Substitutions in a nanobody designed against phosphoribosylglycinamide formyltransferase

The target was phosphoribosylglycinamide formyltransferase from Gammaproteobacteria.

Target sequence: MVLAGYMRILSSEFVRHYLGRMINIHPSLLPKYPGLNTYQRAIHAGDEEHGTSVHFVTEQLDGGPVILQAKVPIFEDDTVEELTARVQDQEHRIYPLVVKWFVEERLAMKDGKAYLDGEALGIHGYAAE

Starting nanobody, numbered sequentially along the chain: QVQLQESGGGLVQAGGSLRLSCAKSGRPVNILLMGWFRQAPGKEREFVAAITKSGRFTNYADSVKGRFTILRDKGMNTAYLQMNSLEPEDTAVYYCAALDYDDETLTLNDFWGQGTQVTVSS

Co-folded model of the target and the binder:
């Protein structure tokens, strides 16, 4: 399955057409699990948590600097469907916020790093809690 | 209710110019981005131009760069599209769009106008 989670939460034609080449949402805690099948890979690895990352697009697949992440627990008896739904709930929460930051001109990418309001973000993006 | 109304469309000869206007009315909202899209017969609607609230960030489709200029008033109640050096390929219905972030629902919302026809004859 192509991970098009952001496509399901992007009802705005304006956003899809204007921003889709500049920022992306990926259902993993990047840099972990770039590429496909992230839910299966996290469950198989026995991870205790999974999540989603909003990041800048670069030429490297899922490799641009992370702006914001949201974490969810993985439970012992989770199916892929259950974990996917839990992650998608978080995607609906964080993606609109990052889009707002972007169109407010608060985000920048420089030298492979993401900035919010001029402050460099860490490898996992903005650490709000 | 937020409404967008386009004006300024019409028939123009190739090489000519038109200026489109888009007026926002209705309830006050915090518009973050205004822009223009267009749809030619038999084609999908495509992005033309956008401008941020600050006015410092503009973006244009490659097909219109250097010929079209997007402008807005500081209150984000009006956007304009100055179209110069028009070509027959620019013939389309032009739609104004605005993007709002709703602080109460934490969601993004599009608003769209009804469209204004631009026809460029050879």
């Amino acid at each position: 399955m192509v991970l098009a989670g952001y496509m399901r939460i992007l009802s705005s034609e304006f956003v899809r057409h204007y921003l889709g080449r500049m920022i992306n949402i990926h259902p993993s805690l990047l840099p972990k699990y770039p590429g496909l099948n992230t839910y299966q890979r996290a469950i198989h690895a026995g991870d205790e948590e999974h999540g989603t990352s909003v990041h800048f697009v670069t030429e490297q697949l899922d490799g641009g600097p992370v702006i914001l992440q949201a974490k969810v627990p993985i439970f012992e008896d989770d199916t892929v469907e259950e974990l996917t739904a839990r992650v998608q709930d978080q995607e609906h929460r964080i993606y609109p916020l990052v889009v707002k930051w972007f169109v407010e001109e608060r985000l920048a990418m420089k030298d492979g790093k993401a900035y919010l309001d001029g402050e460099a973000l860490g490898i996992h993006g903005y650490a709000a809690e | 209710q937020v409404q967008l109304q386009e004006s300024g469309g019409g028939l123009v000869q190739a090489g000519g110019s038109l200026r489109l206007s888009c007026a926002k009315s209705g309830r006050p909202v915090n518009i973050l981005l205004m822009g223009w899209f267009r749809q030619a017969p038999g084609k999908e609607r495509e992005f033309v131009a956008a401008i941020t609230k600050s006015g410092r960030f503009t973006n244009y489709a490659d097909s219109v760069k250097g010929r079209f200029t997007i402008l807005r008033d500081k209150g984000m109640n009006t956007a304009y599209l100055q179209m110069n050096s028009l070509e027959p390929e620019d013939t389309a219905v032009y739609y104004c769009a605005a993007l709002d972030y709703d602080d109460e629902t934490l969601t993004l919302n599009d608003f769209w106008g009804q469209g204004t026809q631009v026809t460029v004859s050879s």

All structures and effects on binding described here were predicted by a model, and none was measured in a laboratory.

Round 1 made two substitutions in the binder's CDR2, F57→L and N59→F. F57 had rested against target E105, and N59 against target Y18. Predicted affinity was higher than for the starting design, and this variant became the current lead. L57 stayed against E105, while F59 kept Y18 and also reached target F102. Elsewhere, binder T52 gained contact with target V103, and binder R45 lost its salt bridge to target E13. A phenyl ring plausibly suited the aromatic patch better than a small polar amide, although the two substitutions were not tested separately.

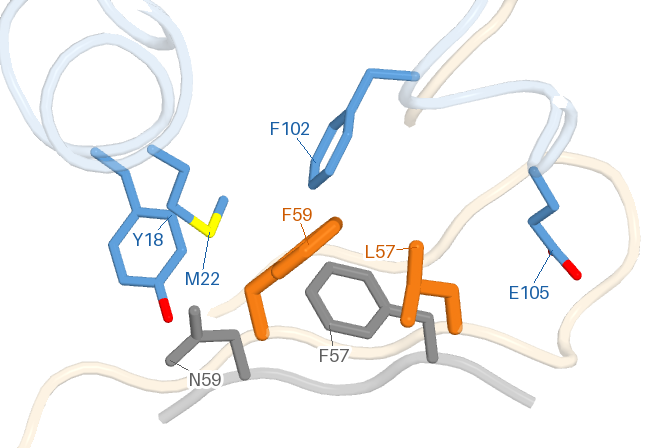
N59→F and F57→L near target Y18, M22, F102 and E105, with old side chains in gray, new ones in orange and target residues in blue. The close-ups each come from a single predicted structure, whose polar contacts are dashed; the text counts only contacts that most of the models share.

Round 2 combined F59→Y with A97→Q in CDR3. F59 had touched target Y18 and F102, and A97 had sat against target F14. The pair was predicted to make the nanobody bind worse, and it was dropped. Y59 met target F14 and Y18 but lost F102, and Q97 found no consistent partner. Binder F37 and L99 also lost F14. Both substitutions brought polar groups to a largely nonpolar surface, so either could have been responsible.

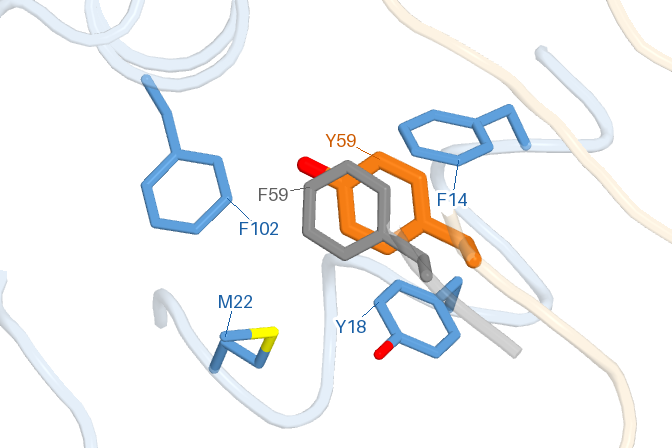
F59→Y with target F14, Y18, M22 and F102.

Round 3 tried L99→V in CDR3, where the leucine had leaned on target F14. The computed effect on binding was unfavorable, so the leucine stayed. The binder shifted, the valine met target L10 instead, and the binder's framework residue F37 lost target F14 and H17. A shorter side chain that branched close to the backbone probably could not reach F14 from the same place.

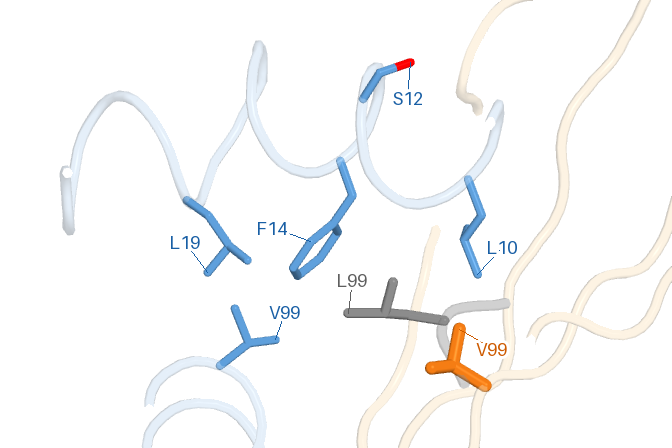
Binder L99→V with target L10, S12, F14, L19 and V99.

Round 4 made D110→G in CDR3. The aspartate had lain against target S12, hydrogen bonding to it and to the backbone of target E13. With glycine, modelled binding came out weaker than for the current lead, which was kept. G110 only grazed target Y6 and M7 in a shifted pose, and binder F37 and A97 came away from target F14. The aspartate's hydrogen bonds had likely helped to position the binder on this helix.

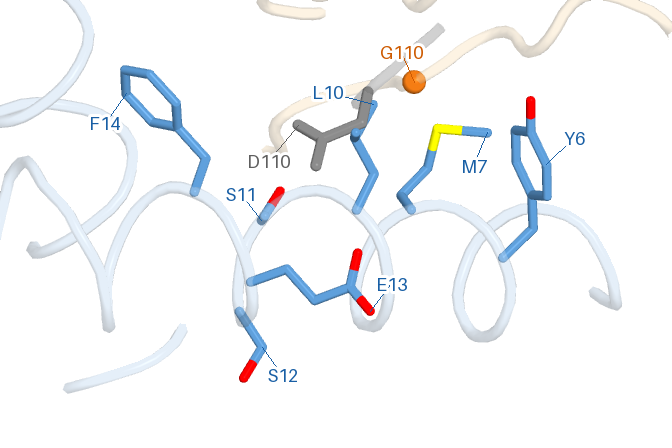
D110→G with target Y6, M7, S12, E13 and F14.

Round 5 paired G35→D in CDR1 with A97→V. G35 had just brushed target F14, and A97 had rested on the same residue. Predicted affinity was lower than for the current lead, and neither substitution was kept. D35 remained at the margin of F14, V97 held no stable contact, and binder L99 lost F14. A charge beside an aromatic ring, extra bulk at position 97, or both may have disturbed the fit.

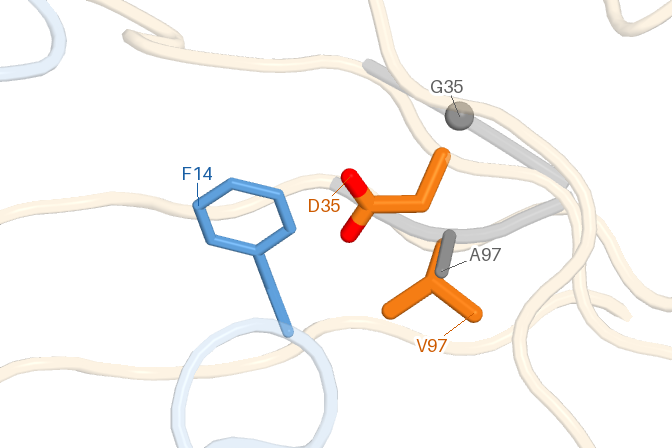
G35→D and A97→V with target F14.

Round 6 introduced L57→R in CDR2 and T107→D in CDR3. L57 had touched target E105, while T107 had made only glancing contact with target P96. The nanobody was predicted to bind about as well as before, and the current lead stood. R57 lay against E105 without forming a salt bridge, D107 did form one with target R8, and binder T52 lost target V103. Charge pairs must repay the cost of shedding water, which may be why the new one brought no net gain.

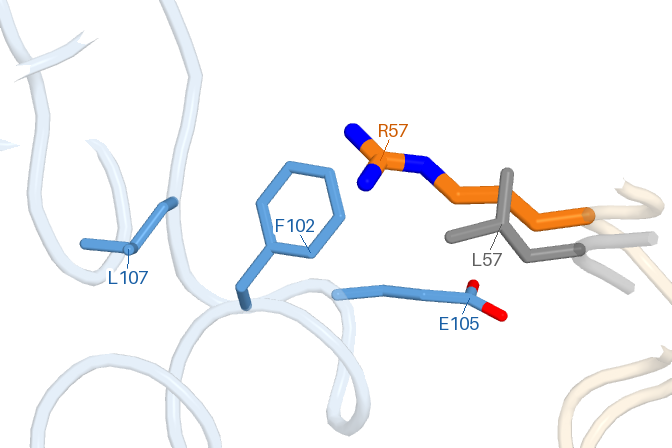
L57→R with target F102, E105 and L107.

Round 7 tested A97→V alone, again replacing the alanine next to target F14. The predicted effect was unfavorable for binding, and alanine was retained. V97 still touched F14, but the binder moved, its A50 losing F14 and its F37 losing target E13 and H17. There seemed to be too little room for a branched side chain. Valine could therefore have accounted for the loss in round 5, leaving the effect of G35→D unresolved.

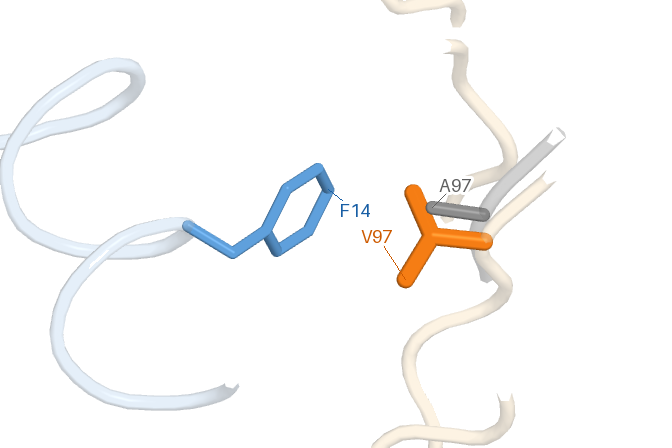
A97→V with target F14.

Round 8 changed neighboring CDR3 residues, A98→W and L99→N. A98 had skimmed target F14, and L99 had made fuller contact with it. With these substitutions, predicted binding came out far weaker than for the current lead, and both were discarded. Neither new residue settled against the target, the pose changed, and binder T52 lost its hydrogen bond to target E105. The bulky indole may have displaced the loop, while asparagine removed a nonpolar partner for F14.

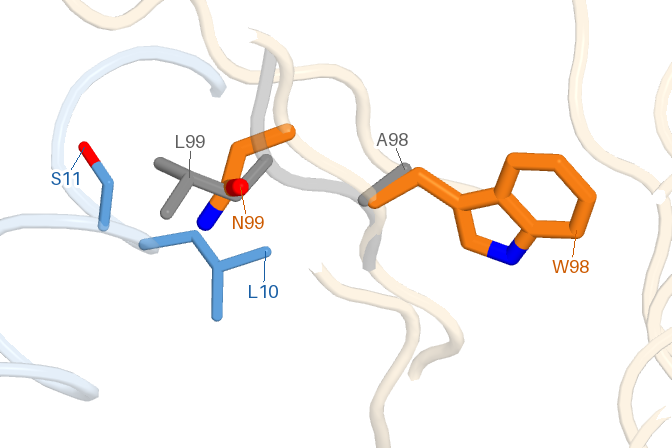
A98→W and L99→N with target L10 and S11, the old binder superimposed on the new pose.

Round 9 made L99→I and Y101→F in CDR3. L99 had contacted target F14, and Y101 had lain across target P96 and K100. Computed affinity was lower, so the current lead was unchanged. F101 kept both partners and added target L97, but I99 had no persistent contact, and binder F59 lost target F102. Isoleucine branches near the backbone as valine does, suggesting the same shape problem as in round 3, though loss of the tyrosine hydroxyl could also have mattered.

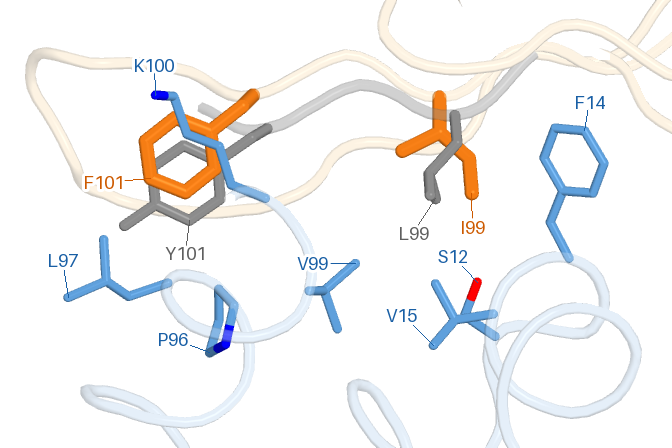
L99→I and Y101→F with target F14, P96, L97 and K100.

Round 10 combined L57→V with L108→F in CDR3. L57 had sat beside target E105, and L108 against target P96 and V99. The pair was predicted to make the nanobody bind far worse and was set aside. The model could not place the binder reliably, so there were no contacts to explain the result. Crowding by the larger ring at position 108 was one possibility.

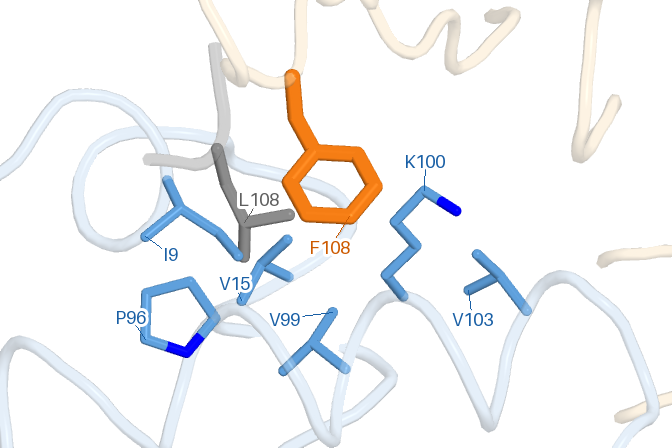
L108→F with target I9, V15, P96 and V99.

Round 11 introduced Y101→I and D110→K. Y101 had covered target P96 and K100, and D110 had hydrogen bonded to target S12 and the E13 backbone. The predicted effect on binding was strongly unfavorable, and neither was carried forward. Again no trustworthy arrangement of the complex emerged. On chemical grounds, a lysine side chain could not have accepted hydrogen bonds as aspartate can, and isoleucine lacked the broad face of tyrosine, but their shares of the loss were unknown.

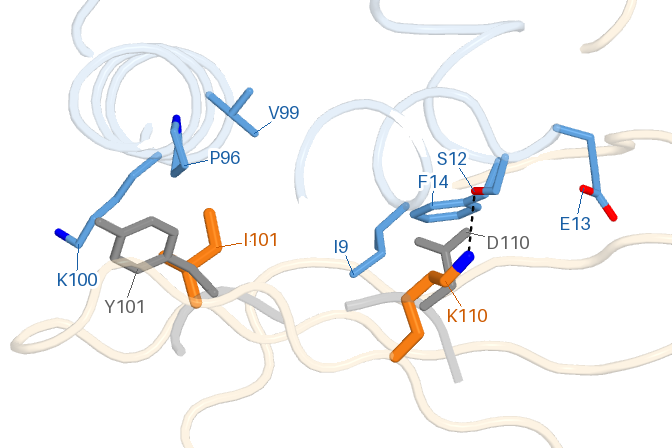
Y101→I and D110→K with target S12, E13, P96 and K100.

Round 12 tried T52→Y in CDR2. The threonine had touched target V103 and hydrogen bonded to target E105. With tyrosine, modelled binding came out far weaker than for the current lead, and threonine stayed. Y52 hydrogen bonded to target Y18 and touched Y18, F102, V103 and E105. However, the threonine's bond to E105 was gone, binder R56 no longer lay against E105, and binder F59 lost F102. The large ring apparently made its contacts at its neighbors' expense.

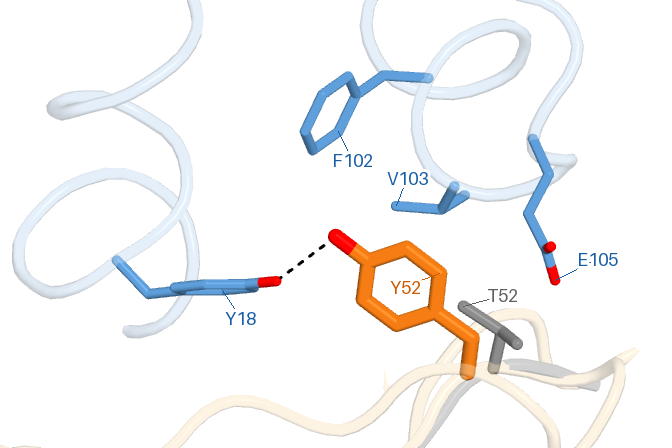
T52→Y with target Y18, F102, V103 and E105.

Round 13 made L99→M, replacing the leucine that had rested on target F14. Predicted affinity was higher, and this variant became the current lead, adding M99 to L57 and F59. Methionine kept F14 and extended to target V103. Binder F47 also gained target H17, and binder F59 gained target L19. A long, flexible, unbranched side chain probably spanned the nonpolar surface between F14 and V103 as leucine, valine and isoleucine had not.

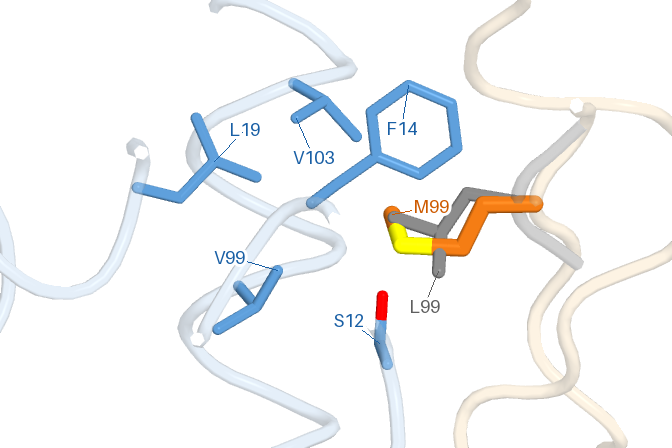
Binder L99→M with target S12, F14, L19, V99 and V103.

Round 14 tested A97→G, removing the methyl group beside target F14. The nanobody was expected to bind much as the current lead did, and alanine was kept. G97 made only faint contact with F14, binder F47 lost target F14 and H17, and binder L32 lost target E104. Those losses evidently cost little. Taken with round 7, this suggested that smallness mattered more at position 97 than the methyl contact itself.

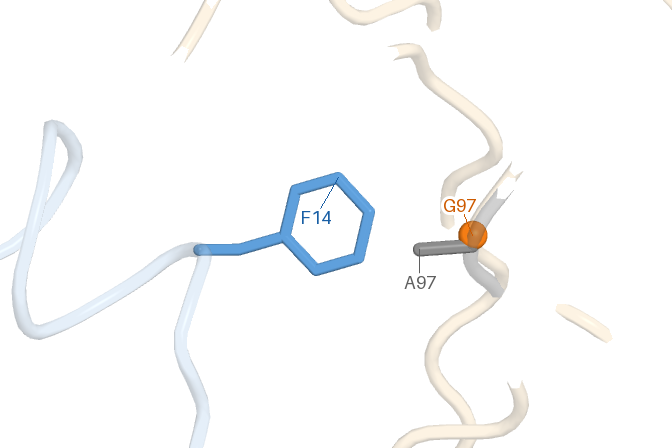
A97→G with target F14.

Round 15 paired A97→M with D110→P. A97 had adjoined target F14, and D110 had bonded to target S12 and the E13 backbone. The computed effect on binding was strongly unfavorable, and the pair was dropped. The binder shifted, leaving M97 without a regular partner and P110 against target I9, while binder F37 and F47 lost target H17. The variant probably combined two problems seen earlier, excess bulk at position 97 and missing hydrogen bonds at position 110.

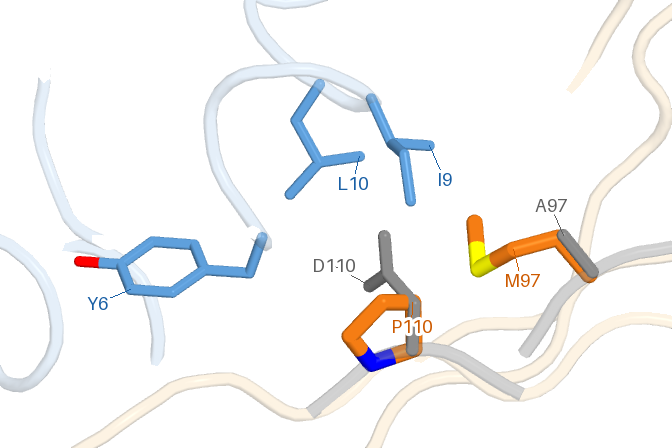
A97→M and D110→P with target Y6, I9 and L10, the old binder superimposed on the new pose.

Round 16 made A98→T and L108→S. A98 had lightly touched target F14, whereas L108 had nestled against target S12, P96 and V99. With these substitutions, predicted binding came out far weaker than for the current lead, which remained in place. T98 had no lasting contact, S108 merely brushed target Y6, and binder T52 lost its hydrogen bond to target E105. Small, polar serine likely could not cover the surface that leucine had, although T98 may also have unsettled the loop.

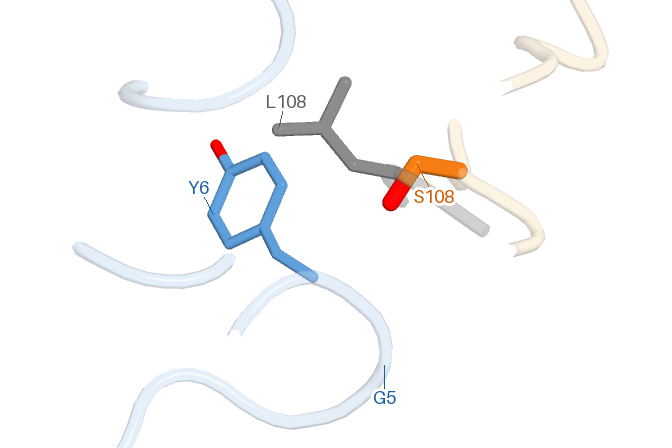
L108→S with target G5 and Y6, the old binder superimposed on the new pose.

Round 17 combined L33→I in CDR1 with R56→Y in CDR2. L33 had touched target F14 and V103, and R56 had lain along target E105 and formed a salt bridge with it. Predicted affinity was lower than for the current lead, and neither substitution was adopted. I33 kept F14 but lost V103, while Y56 touched E105 without the charge pairing. Either loss could have explained the decline.

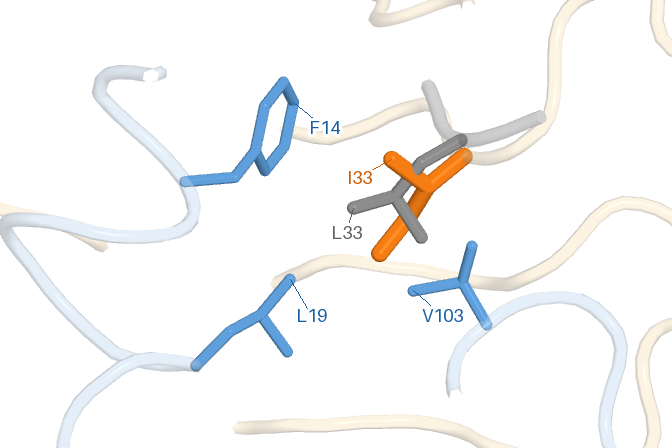
L33→I with target F14, L19 and V103.

The best design overall came from round 13 and carried F57→L, N59→F and L99→M. It was predicted to bind far better than the starting nanobody, and its interface was modelled with confidence.

Final sequence: QVQLQESGGGLVQAGGSLRLSCAKSGRPVNILLMGWFRQAPGKEREFVAAITKSGRLTFYADSVKGRFTILRDKGMNTAYLQMNSLEPEDTAVYYCAAMDYDDETLTLNDFWGQGTQVTVSS

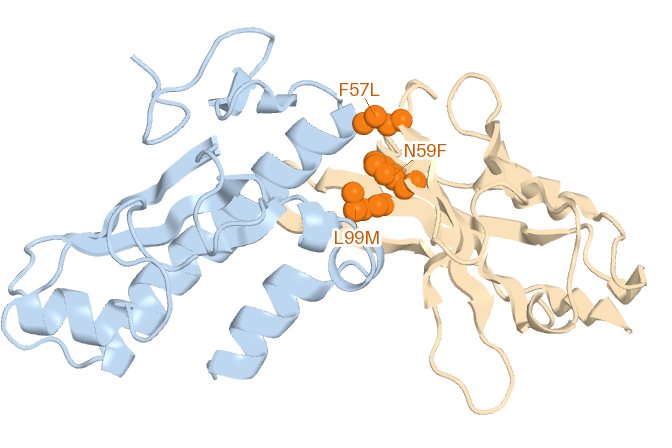
The whole final complex, with the target in pale blue, the binder in pale orange and side chains that differ from the start as orange spheres.

The predictions favored a binder that surrounded target F14 with nonpolar side chains, supplied by L33, F37, F47, A50, A97 and M99. Position 97 did best when small, as alanine or glycine, and position 99 as an unbranched methionine that also reached target V103. Beside this core, the favored design placed a phenylalanine at 59 against target Y18, L19, M22 and F102, and used an aromatic residue at 101 and a leucine at 108 to cover the surface around target P96. Polar contacts flanked these patches: binder D110 hydrogen bonded to target S12 and the E13 backbone, while binder T52, S54 and R56 held target E105 through small hydroxyl groups and a positive charge.

Single substitutions indicated that the predictions disfavored valine at binder positions 97 and 99, a large ring at 52, and removal of the aspartate at 110. Paired substitutions gave less certain warnings against enlarging A98, replacing L108, adding polar groups around target F14, or giving up the R56 salt bridge. Overall, the predictions favored filling this target's nonpolar surface closely without crowding neighboring side chains or displacing the hydrogen bonds on either side.